Engineer: The target is a phage tail protein from Lachnoanaerobaculum: MRDRIYIAELGDTWDSISFKIYEDEFRIELLMNANKDLMHIFVFGGGERVKIPELHEDVSSSLPDWRK

The starting binder is a nanobody, numbered sequentially along its chain: QVQLVESGGGLVQPGGRLRLSCAASGFITGILLMQWYRQSPGTERELVAAILMLSGRTDYGDSVKGRFTISRDNAKTTVYLEMNSLKPEDTATYYCSALSPAGRYWGRGTQVTVSS

Predicted starting complex, target first:
């Protein structure tokens, strides 16, 4: 399995990227853990290569899925 | 470093109300997400509510939706959980959590007991 790459846009934040990719702005921990070299960023400047891990969850939930 | 201190727990009757507080100190400008979890003995920790610190967007677990409200103060130093229509099954230790680029931080928890 391979992570997708999302090229950040000027003004992106971790929660905006989470929403664009997963339609759920609450998956920022998943994104940040996959992109430790970018974790210092609060607002993206544009062009950063953001790894997009696949959602591998045994239980689909209508709730926010709060990955630990 | 971030320190989290919960308060407001206690004993309350079914149908009652409580307001929990989580005061954050230290490097709070880096906090992206604050959450309330709860845990009863013999169970796994359950996510209760979350708030994104930049946007103010909130979300809730199904079992508490419509009864609990997460909010924050204007300075974004304190997060609240207003708990209404409390039930015996809400009895748990409630933990505050903060997520920042430096990692995830936890408070020590506050006990909420709902009993007749």
């Amino acid at each position: 399995m391979r992570d997708r790459i999302y090229i950040a846009e000027l003004g992106d934040t971790w929660d905006s990227i989470s929403f664009k990719i997963y339609e759920d702005e609450f998956r920022i921990e998943l994104l940040m853990n996959a992109n430790k070299d970018l974790m210092h960023i609060f607002v993206f400047g544009g062009g950063e290569r953001v790894k997009i891990p696949e959602l591998h969850e045994d239980v689909s939930s209508s709730l926010p899925d709060w990955r630990k | 470093q971030v320190q989290l201190v919960e308060s407001g727990g206690g004993l309350v009757q079914p149908g009652g109300r409580l307001r929990l507080s989580c005061a954050a100190s230290g490097f709070i400008t880096g906090i992206l997400l604050m959450q309330w979890y709860r845990q009863s003995p013999g169970t796994e920790r359950e996510l209760v509510a979350a708030i994104l610190m930049l946007s103010g967007r909130t979300d809730y677990g199904d079992s508490v939706k419509g009864r609990f409200t997460i909010s924050r103060d204007n300075a974004k130093t304190t997060v609240y959980l207003e708990m209404n229509s409390l039930k015996p099954e809400d009895t748990a230790t409630y933990y505050c959590s903060a997520l920042s680029p430096a990692g995830r931080y936890w408070g020590r928890g506050t006990q909420v007991t709902v009993s007749s």

How does it sit?

Analyst: All structures and binding changes here are computed, not measured. The binder's Leu33, Ala50, Leu52 and Asp59 gather around target Phe26, while its Leu32 and Pro101 meet target Phe42. Its Leu99 rests on target Ile28 and Glu29, and framework Leu47 on target Trp66. Binder Arg57 and Arg104 form salt bridges with target Glu25 and Glu29, respectively.

Engineer: Should a variant with tyrosine in place of Thr29 in CDR1 and serine in place of Arg104 in CDR3 bind worse than this incumbent?

Analyst: No, it should bind about the same. Position 29 still only grazes target Phe42, and serine loses the bridge to target Glu29. The pose shifts, with binder Leu99 gaining target Met32 and binder Pro101 losing target Met39. The starting design stays.

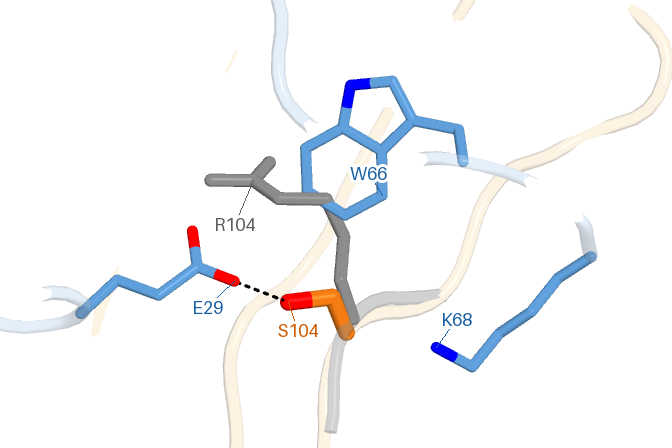
Serine in place of Arg104 near target Glu29, with the old binder laid onto the new pose, the old side chain gray, the new orange and target residues blue. Throughout, dashed lines are the polar contacts of just the one model drawn; some don't hold up in repeat predictions, and the text doesn't count them.

Engineer: With asparagine in place of Leu52 and proline in place of Asp59, both in CDR2, is binding kept, gained or lost?

Analyst: Binding is predicted to fall. Both original residues lie against target Phe26, but the variant has no reliable pose, so contacts cannot explain the loss.

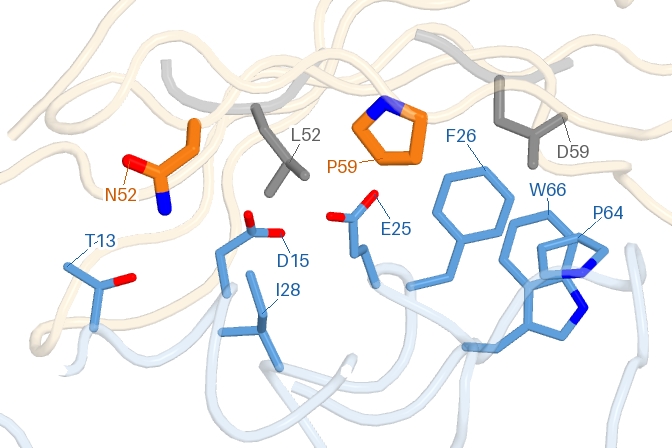
Asparagine in place of Leu52 and proline in place of Asp59, with target Glu25, Phe26 and Trp66.

Engineer: If isoleucine in place of Asp59 and lysine in place of Arg104 were the only differences, would binding stay the same?

Analyst: Yes, it is expected to stay about level. In a shifted pose, isoleucine still meets target Phe26, while lysine keeps the bridge to target Glu29 and hydrogen-bonds to target Ser61. Neither swap is kept.

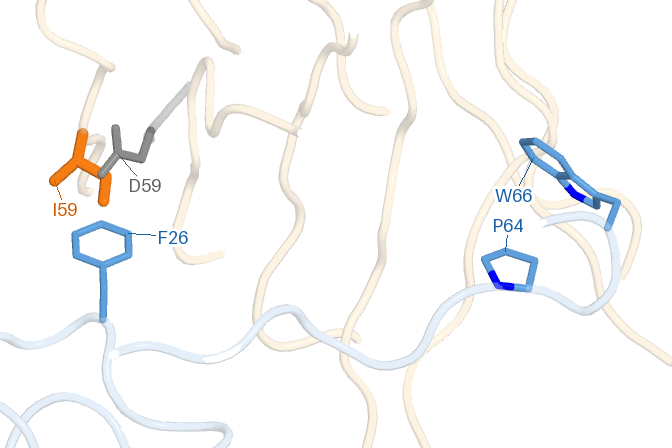
Isoleucine in place of Asp59, with target Phe26 and Trp66.

Engineer: Does the binder hold on as well with methionine in place of Gly30 in CDR1 and valine in place of Thr58 in CDR2?

Analyst: Yes, about as well in the prediction. Methionine settles against target Phe42, which glycine only brushes, and position 58 remains marginal to target Phe26. The added contact brings no clear gain, and the incumbent stands.

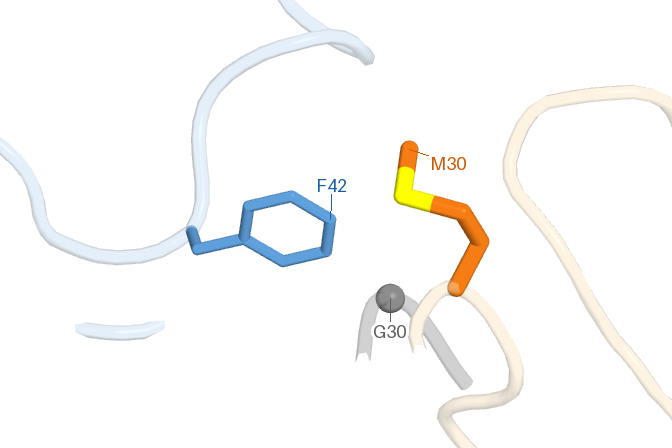
Methionine in place of Gly30, with target Phe42.

Engineer: How do tyrosine in place of Leu33, phenylalanine in place of Leu52 and methionine in place of Leu99 change binding?

Analyst: They erode predicted binding. These leucines, one from each CDR, cover target Phe26, Ile28 and nearby acidic residues. Two new rings might crowd that surface, but without a dependable pose this is a guess.

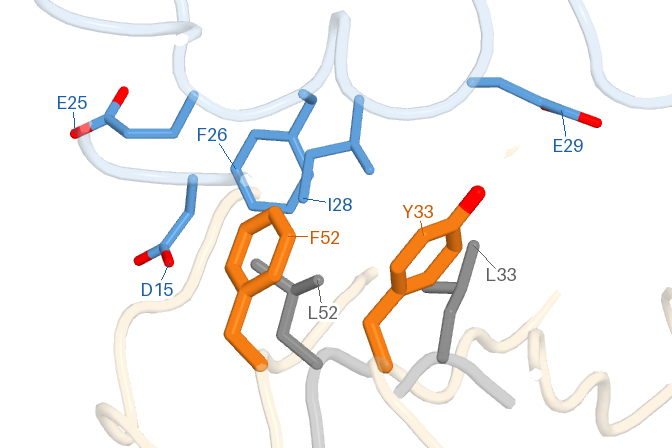
Phenylalanine in place of Leu52 and tyrosine in place of Leu33, with target Glu25, Phe26 and Ile28.

Engineer: Should tyrosine in place of Gly30 and leucine in place of Pro101 in CDR3 weaken binding?

Analyst: No, this variant should bind far better, and it becomes the incumbent. Tyrosine lies against target Phe42, and leucine meets target Ile41 and Phe42, whereas proline meets Met39 and Phe42. The pose shifts, bringing binder Leu32 onto target Trp14. Fuller burial of this hydrophobic patch plausibly helps, though the credit belongs to the pair.

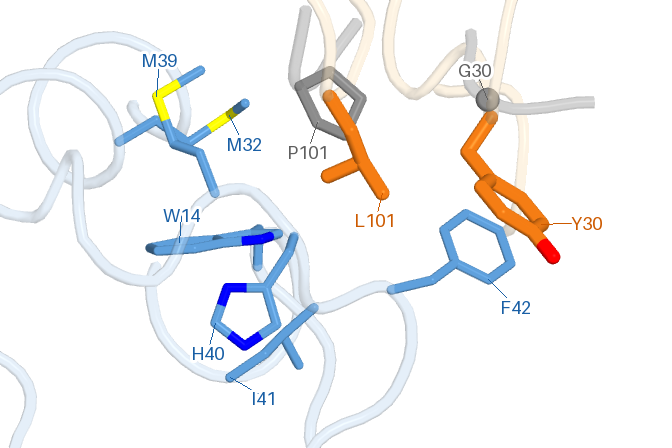
Leucine in place of Pro101 and tyrosine in place of Gly30, with target Met39, Ile41 and Phe42.

Engineer: What is expected of threonine in place of Ile28, lysine in place of Arg57 and serine in place of Ala102, one per CDR?

Analyst: A likely gain in binding, so all three carry forward. Lysine keeps the salt bridge to target Glu25 and the contact with Phe26, and also nestles against Glu25. Binder positions 28 and 102 make no lasting contact before or after, so the source of the gain is uncertain.

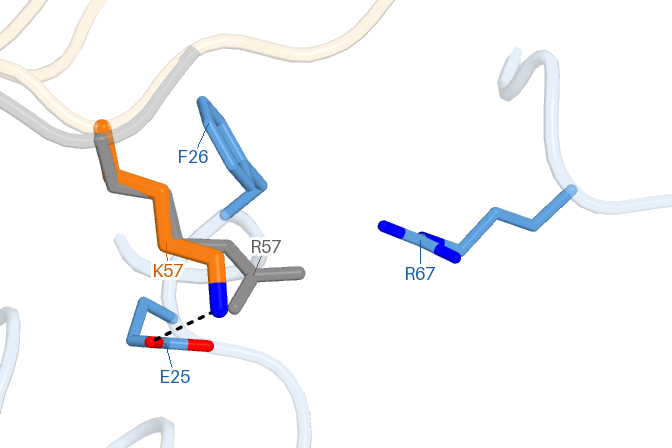
Lysine in place of Arg57, with target Glu25 and Phe26.

Engineer: Would binding be unchanged with valine in place of Tyr30, phenylalanine in place of Lys57 and alanine in place of Ser100?

Analyst: No, it is predicted to drop sharply. Phenylalanine keeps target Phe26 but cannot pair with Glu25. Valine still reaches target Phe42, with a smaller side chain, and CDR3 position 100 stays peripheral. The lost charge pair and lost tyrosine are both suspects.

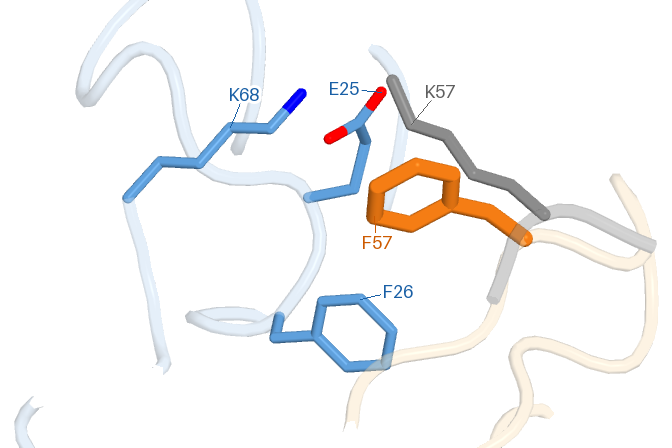
Phenylalanine in place of Lys57, with target Glu25 and Phe26.

Engineer: Does the grip survive valine in place of Leu52, glutamate in place of Lys57 and lysine in place of Arg104?

Analyst: No, the modelled grip is far weaker, with no trustworthy pose. Glutamate would put a negative charge beside target Glu25, and valine shortens a side chain resting on target Glu25 and Phe26. Either could hurt.

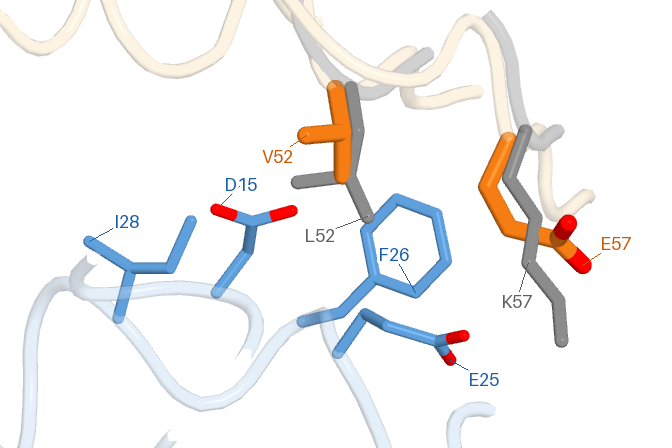
Valine in place of Leu52 and glutamate in place of Lys57, with target Glu25 and Phe26.

Engineer: What do lysine in place of Thr58 and proline in place of Leu101 do?

Analyst: They cut predicted binding severely. Position 58 still just skims target Phe26, while proline gives up target Ile41 and Phe42 and merely brushes Met32 and Met39. That points toward position 101, without isolating it.

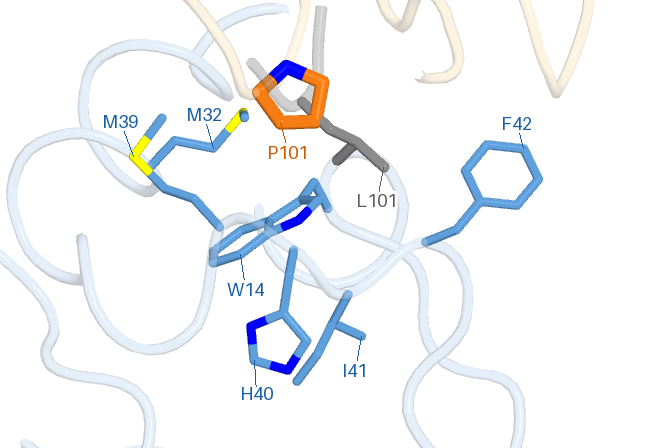
Proline in place of Leu101, with target Met32, Met39, Ile41 and Phe42.

Engineer: Should tyrosine in place of Ile51 in CDR2 and asparagine in place of Leu52 bind worse than the incumbent?

Analyst: Yes, worse in the prediction. Position 51 hardly touches the target either way. Asparagine keeps target Phe26 and hydrogen-bonds to Asp15 and Glu25, while binder Ser55 also bonds to Glu25 and binder Leu54 moves from target Thr13 to Asp15. Polar groups must shed water to pair, so these bonds may not repay the loss of leucine.

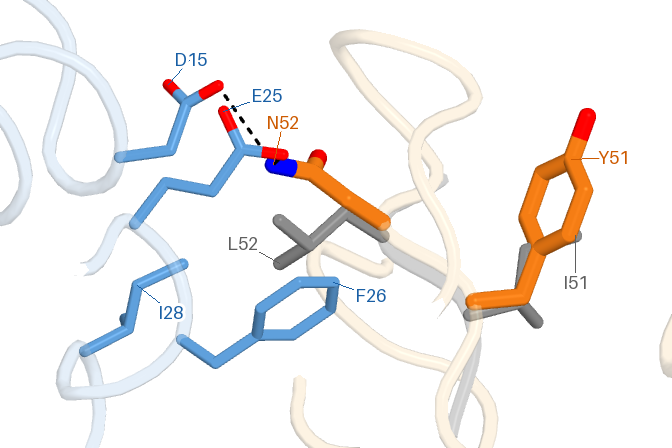
Asparagine in place of Leu52 and tyrosine in place of Ile51, with target Asp15, Glu25 and Phe26.

Engineer: Is binding kept, gained or lost with methionine in place of Asp59 and threonine in place of Leu101?

Analyst: It is likely kept, and the incumbent remains. Methionine retains target Phe26 but loses Trp66 and the salt bridge that aspartate has by now formed with target Arg67. Threonine trades target Ile41 and Phe42 for His40. New contacts from binder Tyr37 and Trp106 to target Pro64 may compensate.

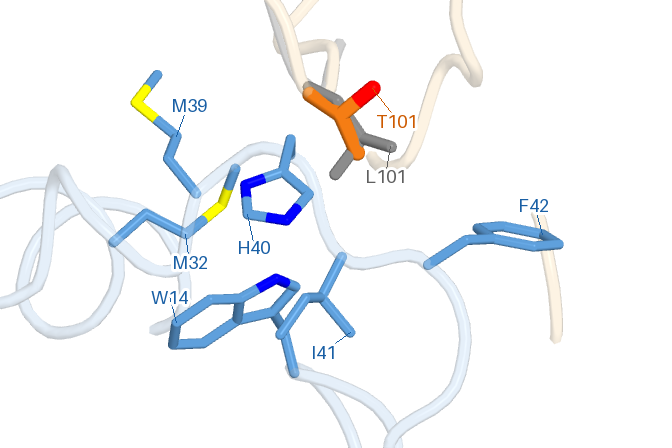
Threonine in place of Leu101, with target His40, Ile41 and Phe42.

Engineer: Would binding stay level with tyrosine in place of Leu99 and methionine in place of Arg104?

Analyst: No, a large decrease is predicted. Tyrosine keeps target Ile28 and Glu29, adding Met32 and a hydrogen bond to Asn33, while methionine loses the bridge to Glu29. The earlier serine variant loses that bridge without penalty, so the ring's bulk may contribute, or the bridge may matter more in this pose.

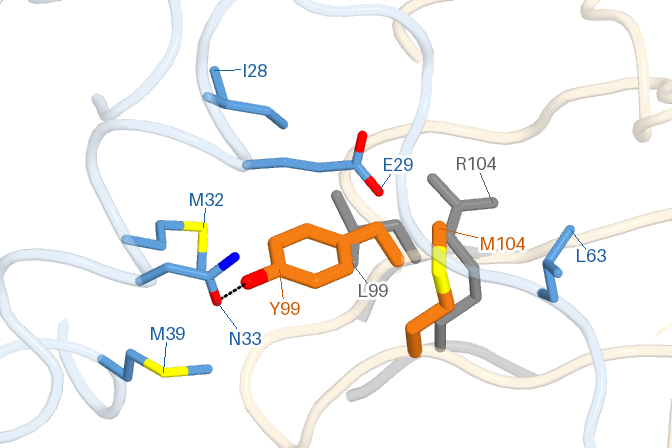
Tyrosine in place of Leu99 and methionine in place of Arg104, with target Ile28, Glu29, Met32 and Asn33.

Engineer: Does the binder hold as well with valine in place of Tyr30, asparagine in place of Asp59 and threonine in place of Ser100?

Analyst: No, it is expected to hold less well. Asparagine loses target Trp66 and Arg67, and position 100 stays marginal. Methionine's similar losses at 59 are tolerated, so valine's smaller surface against target Phe42 is a plausible cause.

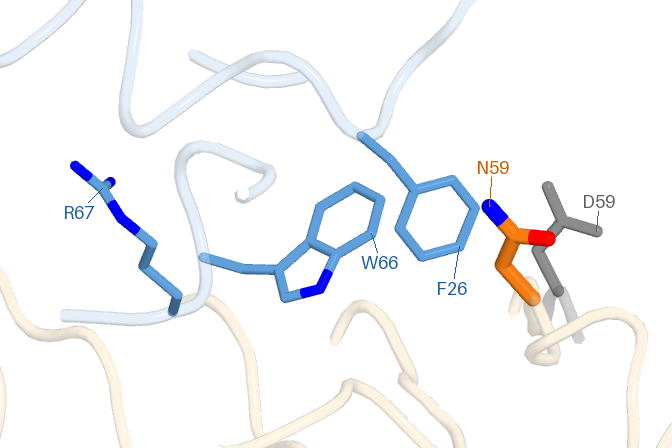
Asparagine in place of Asp59, with target Phe26, Trp66 and Arg67.

Engineer: How do arginine in place of Tyr30, glutamate in place of Asp59 and phenylalanine in place of Leu99 affect binding?

Analyst: They weaken it in the prediction. Arginine still meets target Phe42, but brings charge to a hydrophobic patch. Glutamate loses target Trp66 and Arg67 and approaches the like-charged Asp24. Phenylalanine adds target Met32 and Met39, while binder Arg45 and Trp106 replace Leu47 on target Trp66. The extra packing apparently does not offset the other changes.

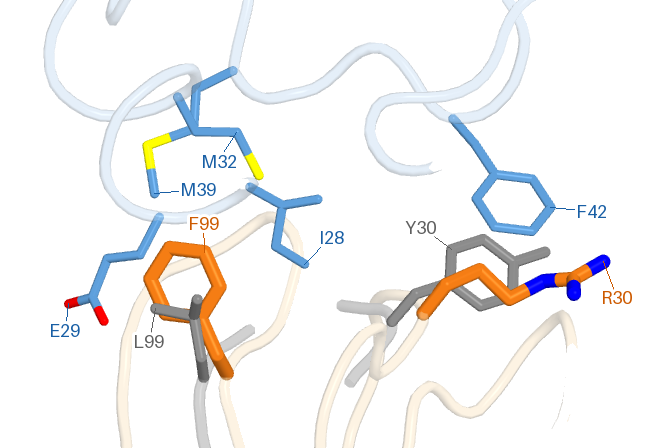
Phenylalanine in place of Leu99 and arginine in place of Tyr30, with target Ile28, Met32, Met39 and Phe42.

Engineer: Should methionine in place of Leu32 in CDR1 and lysine in place of Arg104 bind worse?

Analyst: No, they should bind better, and both are kept. Methionine retains target Phe42 but gives up Trp14, Ile28 and Met32. Lysine preserves the bridge to target Glu29 and lies snugly against it, and binder Leu101 gains target His40. Flexible methionine may let its neighbors settle, but the contacts do not fully explain the gain.

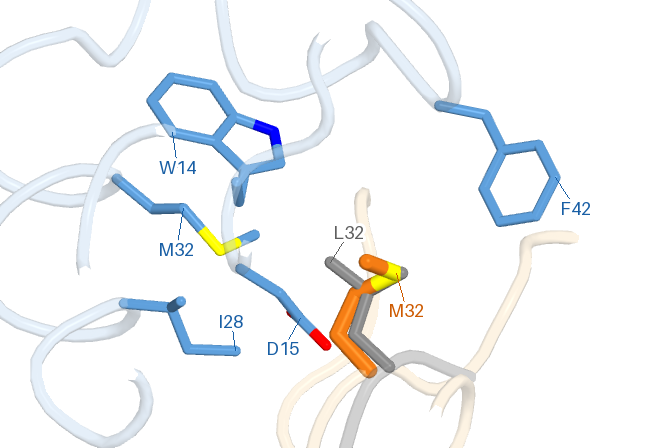
Methionine in place of Leu32, with target Trp14, Ile28, Met32 and Phe42.

Engineer: Which design is best overall?

Analyst: That last variant, with a confidently modelled interface and far better predicted binding than the start. It carries Thr28, Tyr30, Met32, Lys57, Leu101, Ser102 and Lys104: QVQLVESGGGLVQPGGRLRLSCAASGFTTYIMLMQWYRQSPGTERELVAAILMLSGKTDYGDSVKGRFTISRDNAKTTVYLEMNSLKPEDTATYYCSALSLSGKYWGRGTQVTVSS

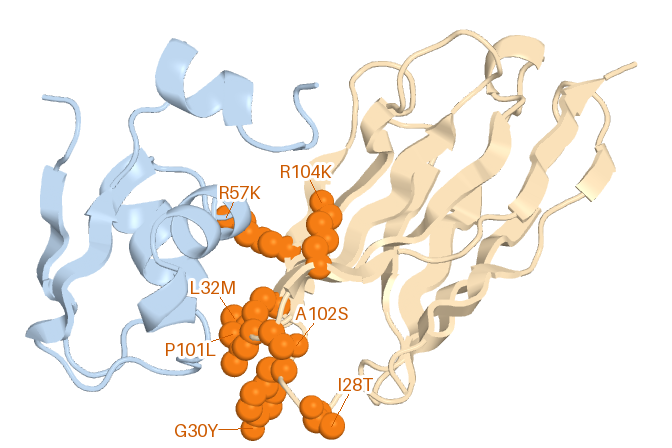
The whole final complex, target pale blue and binder pale orange, with side chains that differ from the start as orange spheres.

Engineer: What does this target want from a binder?

Analyst: The predictions favor hydrophobic cover for target Phe42, from binder Tyr30, Met32 and Leu101, and for target Phe26 and Ile28, from leucines at binder positions 33, 52 and 99. They favor positive charges at binder 57 and 104, opposite target Glu25 and Glu29, with lysine at both in the best design. Binder position 59 is more permissive, and threonine can serve at 101.

Since the swaps come in groups, the cautions are inferences: avoid rings replacing those three leucines, asparagine or valine at 52, loss of the positive charge at 57, valine or arginine at 30, and proline at 101. Extra contacts alone do not promise better predicted binding.